# Reading a nanobody interface with ThiS, swap by swap

The target is the thiamine biosynthesis protein ThiS from Desulfitibacter.

Target sequence: MLKIKLSLSGSLRHIYEDKQSEIVIEVQNPTTVRKLLCSIGINPIVVARVFVNGKCESKDYLIATDEEIVLLGPLAGG

Starting nanobody (numbered sequentially, not by an antibody scheme): EVKLVESGGGLVQPGGSLRLSCAASGSDSSLLLMGWYRQTPGKQRDLVADILNSGDTNYGDSVKGRFTISRDNTKNTVYLQMNSLKPEDTAVYYCYGLSFTYDEYWGQGTQVTVSS

Modelled complex:
């Protein structure tokens, strides 16, 4: 059981107004950022950058531990 | 706290070029990511380009091949070279910064107008 915390930057919150700025997701097995986004209704194409522990990672990054992931989108509403 | 100050905006004819600059200053003004967004009235700010402290770049589809982003980490400054400008590029351009602790910073905006 992995607990993953997703933090949506301001640029993504304007696209997904109905989602909280922080989302906690529990998964049974390791998963990629791409698969996780799809599972919660976030289209991976609108995510411009993925940050894990201060490093920019691809959407194919394998999440295998309890991690906090920061998502930056291509649009911002200010 | 970081302050972002843009310069270089203005009026230019179609097909022309402009170079925008944005300097980050203040305490802990080294940024993980710097970039540019643009906004026309009544619309959300669209990503134009961003660049990581490592030099890795990302561009919006409408500007690929025409705009080039770069940064000088010793000056905490990001640049946007805008070539082959079109009337559709007319917007307020905002400097954007993301700190290593994921705090977001915005500049005040600089107007770019592409018109004959």
């Amino acid at each position: 059981m992995l607990k993953i915390k997703l933090s949506l930057s301001g640029s993504l919150r304007h696209i997904y107004e109905d989602k909280q700025s922080e989302i906690v997701i529990e998964v049974q097995n390791p998963t990629t950022v791409r698969k996780l986004l799809c599972s919660i209704g976030i289209n991976p194409i609108v995510v411009a950058r993925v940050f894990v522990n201060g490093k920019c990672e691809s959407k194919d990054y394998l999440i295998a531990t309890d991690e906090e992931i920061v998502l930056l989108g291509p649009l911002a509403g200010g | 706290e970081v302050k972002l100050v843009e310069s270089g905006g203005g009026l230019v004819q179609p097909g022309g070029s402009l170079r925008l600059s944005c300097a980050a200053s203040g305490s802990d003004s080294s940024l993980l990511l710097m970039g540019w967004y643009r906004q026309t009235p009544g619309k959300q700010r669209d990503l134009v380009a961003d660049i990581l402290n490592s030099g890795d770049t990302n561009y919006g589809d409408s500007v690929k091949g025409r705009f080039t982003i770069s940064r000088d980490n010793t000056k905490n400054t990001v640049y946007l070279q805008m070539n082959s400008l079109k009337p559709e590029d007319t917007a307020v351009y905002y400097c954007y910064g993301l700190s290593f602790t994921y705090d977001e910073y915005w500049g005040q905006g600089t107007q770019v107008t592409v018109s004959s």

Every structure here is computed, and every statement about binding comes from a prediction of the interface, not from a measurement.

## Mutant 1: L52A

The L52A mutant is predicted to bind worse and is dropped. Leucine 52, in the binder's CDR2, rests against target R49, F51 and C56. With alanine, the model finds no reliable placement for the nanobody, probably because a lone methyl group cannot cover that patch.

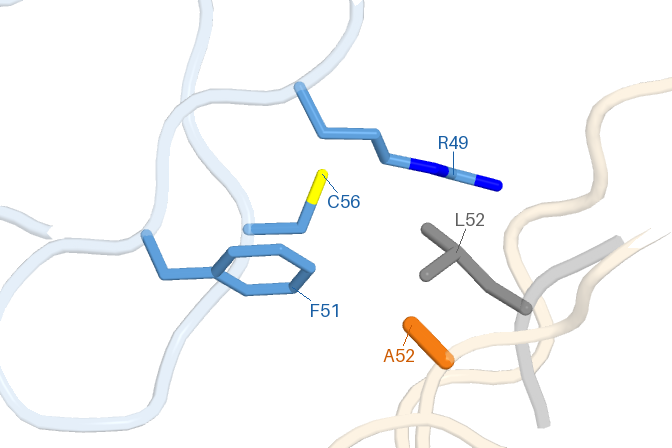
L52A near target R49, F51 and C56, with the old side chain gray, the new one orange and target residues blue. Throughout, dashed lines are the polar contacts of just the one model drawn; some don't hold up in repeat predictions, and the text doesn't count them.

## Mutant 2: E104T

Compared with the best design so far, still the starting one, E104T is predicted to reduce affinity. This CDR3 glutamate hydrogen-bonds to the backbone of target G10. Threonine, shorter and uncharged, may not reach that far, and the docking becomes uncertain.

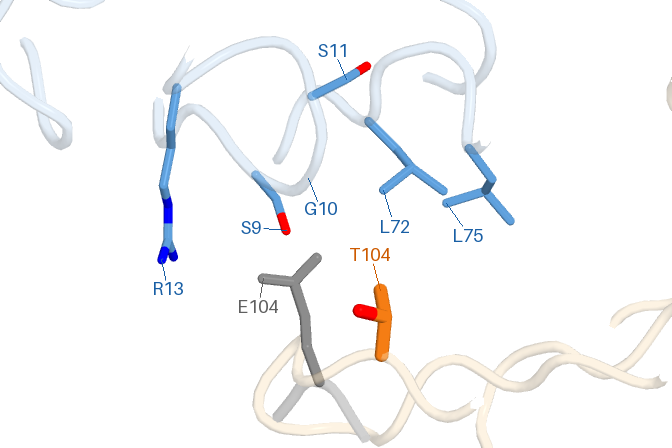
E104T with target S9, G10, S11 and R13.

## Mutant 3: Y96D

The computed binding call for Y96D is a loss. The CDR3 tyrosine only grazes target L72, yet the aspartate mutant has no dependable binding mode. So light a contact explains little, though a charge beside leucine may be costly.

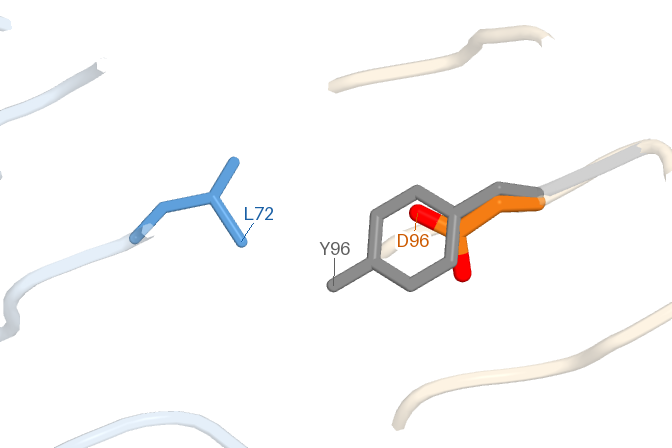
Y96D, overlaid on the earlier pose, with target L72.

## Mutant 4: D50W and Y102Q

The model suggests that D50W with Y102Q leaves affinity lower than before. Binder D50, in CDR2, forms a salt bridge with target R49. Binder Y102, in CDR3, lies against target F51 and V70 and hydrogen-bonds to the G54 backbone. The mutant gives up both a charge and an aromatic ring and cannot be placed with confidence; either swap could be responsible.

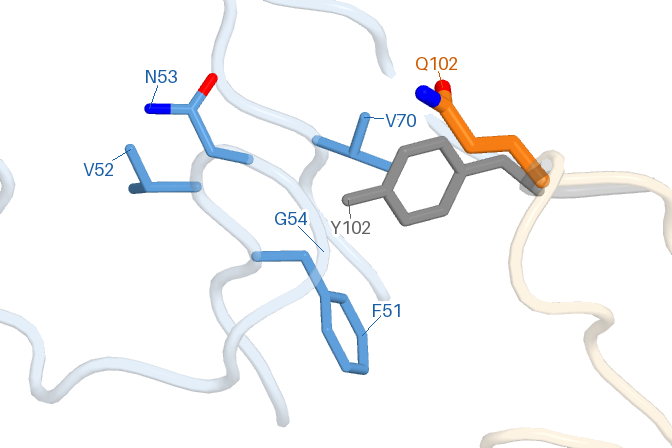
Y102Q, overlaid on the earlier pose, with target F51, G54 and V70.

## Mutant 5: D56H and Y96L

Placed in the best design so far, D56H and Y96L shift predicted binding unfavorably. Binder D56, in CDR2, holds target R49 through a salt bridge and a backbone hydrogen bond, while Y96 skims target L72. No clear pose emerges. Losing the negative charge is a plausible cause, but the swaps are not separated.

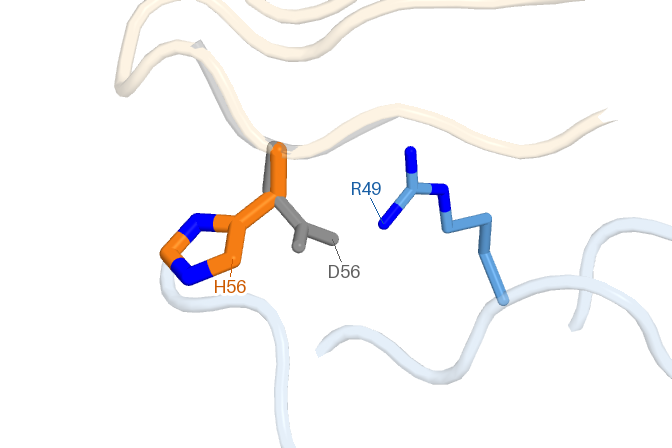
D56H, overlaid on the earlier pose, with target R49.

## Mutant 6: N58I

The N58I mutant is a keeper, predicted to bind better. The CDR2 asparagine only brushes target A48 and R49, whereas isoleucine settles against R49. Arginine has a hydrocarbon stem beneath its charged tip, which may suit a nonpolar neighbor.

In the framework, binder Y37 gains contact with target S11 and G73, and Q44 with target I15, while L47 stops leaning on target P74.

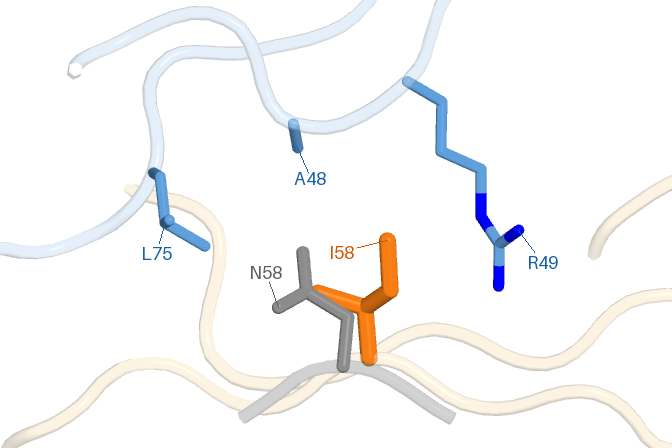
N58I with target A48, R49 and L75.

## Mutant 7: N53R

Compared with the best design so far, now carrying I58, N53R is predicted to preserve affinity. Neither side chain at this CDR2 position engages the target steadily, so the new charge seems to find no partner. The binder keeps N53.

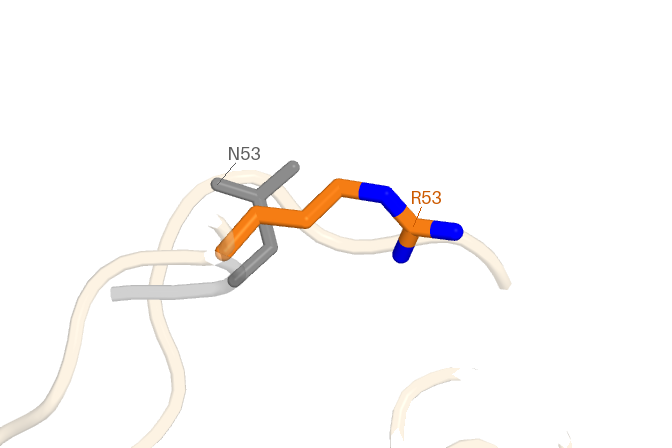
N53R, with no target residue close enough to draw.

## Mutant 8: L98Q

The computed binding call for L98Q is a large loss. This CDR3 leucine sits against target F51, and with glutamine the complex has no trustworthy arrangement. The side chains are similar in size, which suggests that a polar amide is a poor partner for the phenyl ring here.

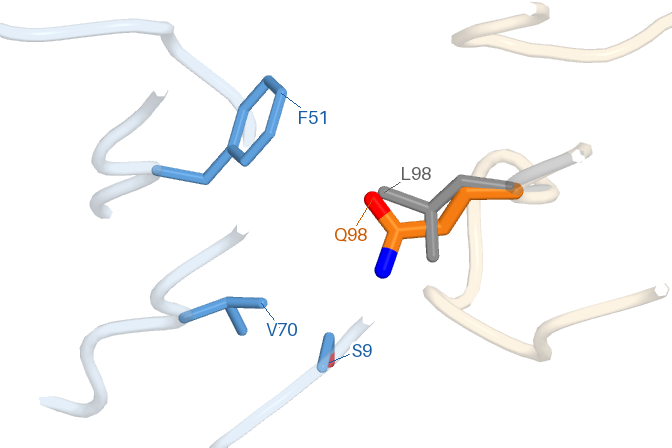
L98Q, overlaid on the earlier pose, with target S9, F51 and V70.

## Mutant 9: L52F

The model suggests that L52F leaves affinity far lower than before. Leucine contacts target R49 and F51; the phenylalanine mutant finds no convincing fit. Since the smaller alanine also loses, this site appears to select for size and shape as well as nonpolar character.

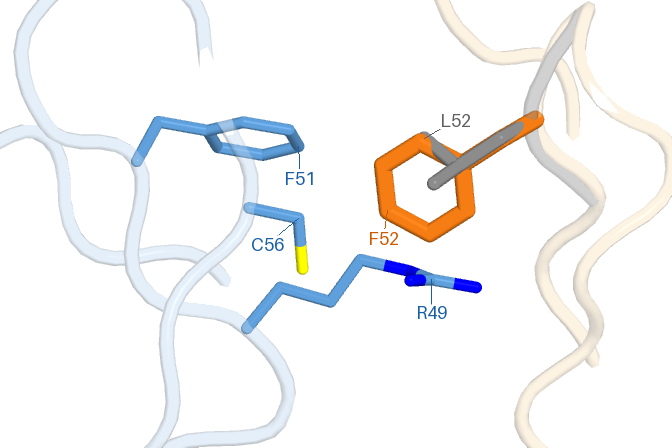
L52F, overlaid on the earlier pose, with target R49, F51 and C56.

## Mutant 10: T57P

Placed in the best design so far, T57P shifts predicted binding favorably and is carried forward. Threonine and proline at this CDR2 position both merely graze target R49, and binder Q44 loses its contact with target I15. The contacts do not explain the gain.

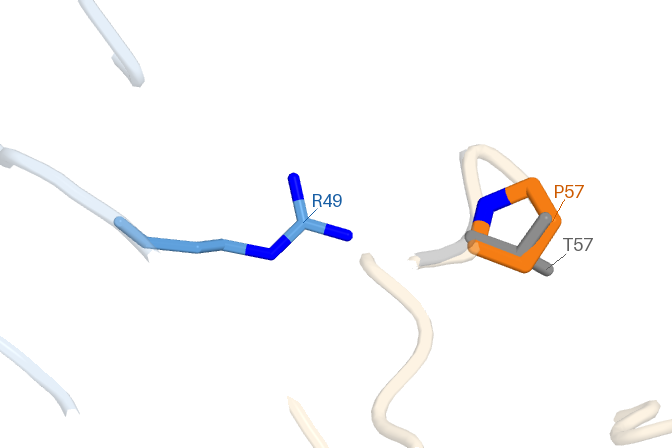
T57P with target R49.

## Mutant 11: T101N

The T101N mutant brings no predicted gain or loss and is set aside. Neither small polar residue at this CDR3 position makes a lasting target contact. Belonging to a CDR does not by itself put a residue in the interface.

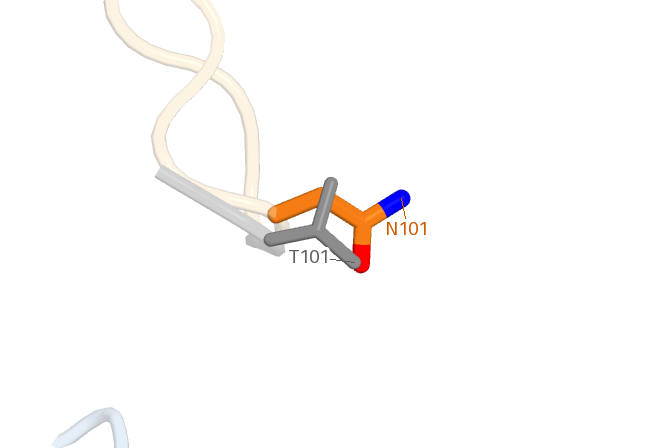
T101N, with no target residue near enough to show.

## Mutant 12: N53R

Compared with the best design so far, which now includes P57, N53R is again predicted to preserve affinity and is not kept. Binder position 53 remains unengaged. Backbone hydrogen bonds from binder R45 to target S11 and from binder L47 to target A76 disappear at no evident cost.

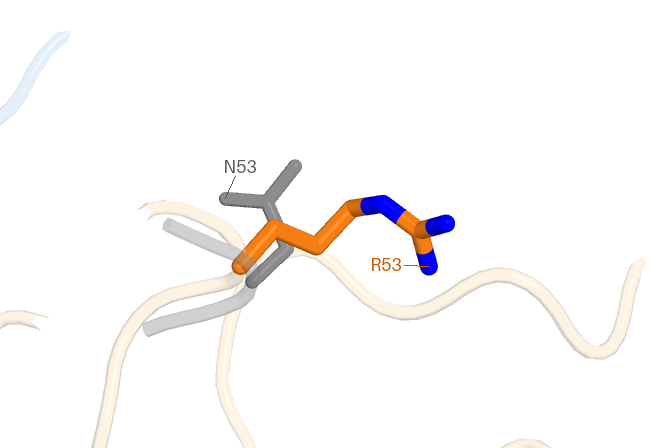
N53R, again with no target residue in drawing range.

## Mutant 13: L32I and L98M

The computed binding call for L32I with L98M is a gain, and both are kept. Binder positions 32, in CDR1, and 98, in CDR3, contact target F51 before and after. Methionine is flexible and, unlike glutamine, nonpolar, so it may mold to the ring, but neither swap can be credited alone.

Binder I58 gains contact with target A48, and E104 forms a salt bridge with target R13. Binder Y37 loses its contact with target G10, and Y96 its hydrogen bond to that residue's backbone.

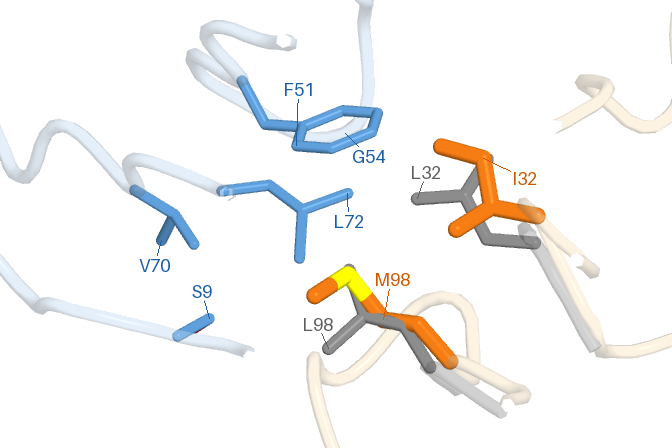
L32I and L98M with target F51, G54, V70 and L72.

## Mutant 14: L52W

The model suggests that L52W leaves affinity far below that of the new best design. Leucine's fit against target R49, F51 and C56 gives way to an unresolved pose. As with phenylalanine, the ring is probably too bulky for the space.

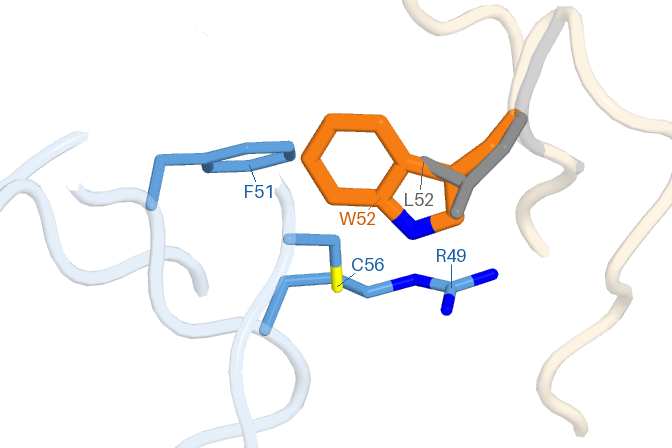
L52W, overlaid on the earlier pose, with target R49, F51 and C56.

## Mutant 15: I32R

Placed in the best design so far, I32R leaves predicted binding where it was, so I32 stays. Arginine retains the contact with target F51, presumably through its stem, and adds a hydrogen bond to the target G54 backbone. Binder L47 also meets target L72. Extra contacts need not improve a prediction.

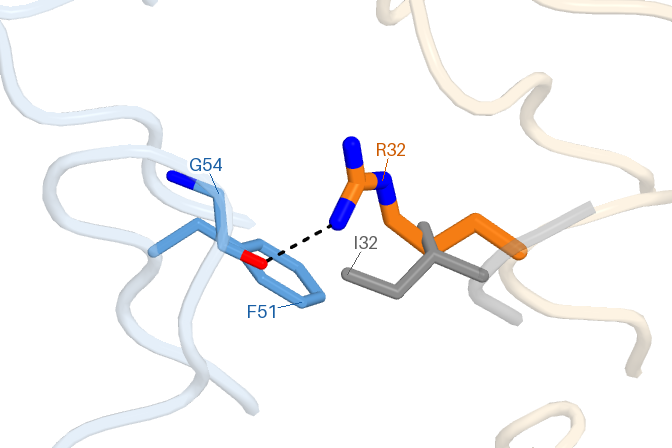
I32R with target F51 and G54.

## Mutant 16: P57T

The P57T mutant, a reversion, shows no predicted gain or loss, and proline is retained. Both residues touch target R49 only lightly, while binder I58 trades target A48 for L75. Proline's earlier advantage may therefore depend on the surrounding sequence.

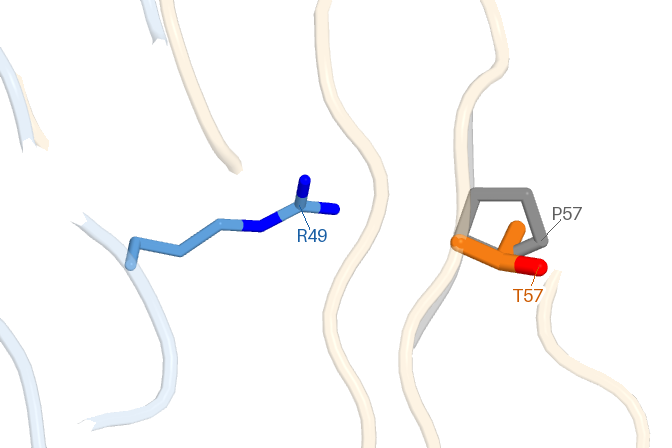
P57T with target R49.

## Mutant 17: I51L and Y59S

Compared with the best design so far, I51L with Y59S is predicted to preserve affinity, and neither is adopted. In CDR2, binder position 51 loses its faint contact with target R49, and position 59 still just reaches target L75. Both seem peripheral. Binder L47 gains contact with target L72, and E104 loses its salt bridge to target R13 without an apparent net penalty.

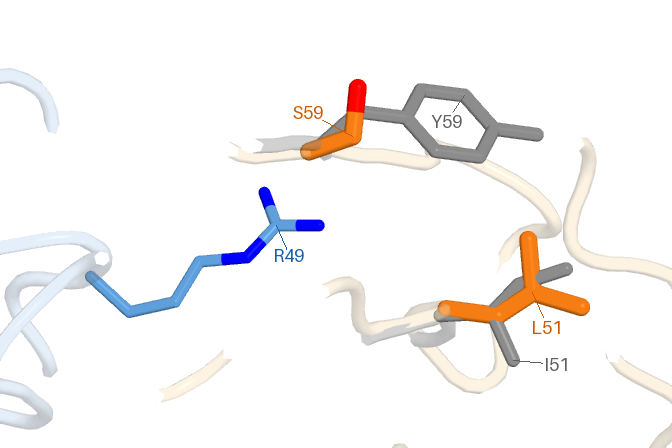
I51L and Y59S with target R49.

## Mutant 18: L33W and L52P

The computed binding call for L33W with L52P is a large loss. Binder L33, in CDR1, lies against target R49, F51 and L72, and L52 against target R49, F51 and C56. The mutant docks differently: tryptophan meets target G41, I42 and N43, and proline has no stable contact. Either added bulk at 33 or the loss of leucine at 52 could dislodge the original pose.

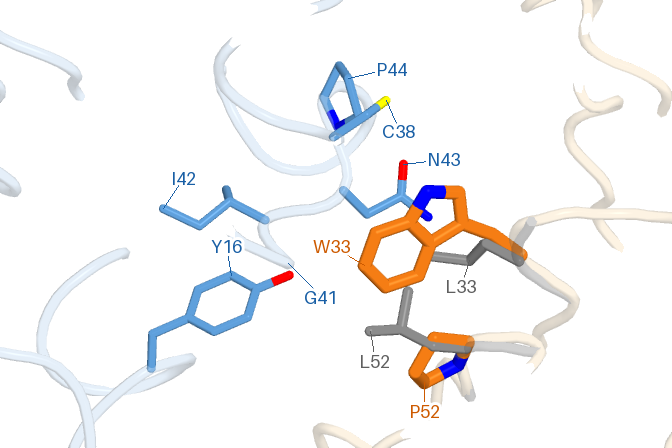
L33W and L52P, with the old binder overlaid on the new pose, near target G41, I42 and N43.

## What this target wants from a binder

The best design overall is mutant 13, which carries L32I, T57P, N58I and L98M. It is predicted to bind far better than the starting nanobody, with moderate confidence in the modelled interface.

Final sequence: EVKLVESGGGLVQPGGSLRLSCAASGSDSSLILMGWYRQTPGKQRDLVADILNSGDPIYGDSVKGRFTISRDNTKNTVYLQMNSLKPEDTAVYYCYGMSFTYDEYWGQGTQVTVSS

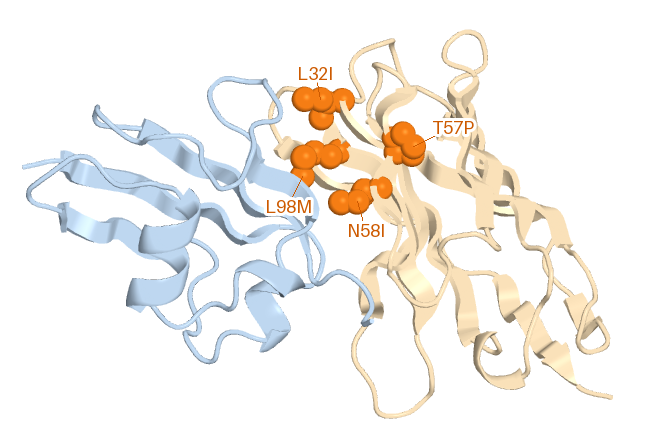
The final complex, with the target pale blue, the binder pale orange and side chains that differ from the start as orange spheres.

The predictions favor a nonpolar cluster around target F51, built from binder I32, L33, L52, M98 and Y102. Position 52 does best with leucine, and 98 suits leucine or methionine, while 32 also tolerates arginine.

Around target R49, they favor isoleucine at binder position 58, alongside the salt bridges from D50 and D56, although those aspartates are changed only in paired swaps. Near target G10, they favor keeping binder E104 and Y96. Framework residues Y37, R45 and L47 add hydrogen bonds involving the backbone at target G73, S11, P74 and A76, but are not varied. Binder positions 53 and 101 appear to have room for change.

The swaps to avoid, according to the predictions, are alanine or large aromatics at 52, glutamine at 98, aspartate at 96 and threonine at 104.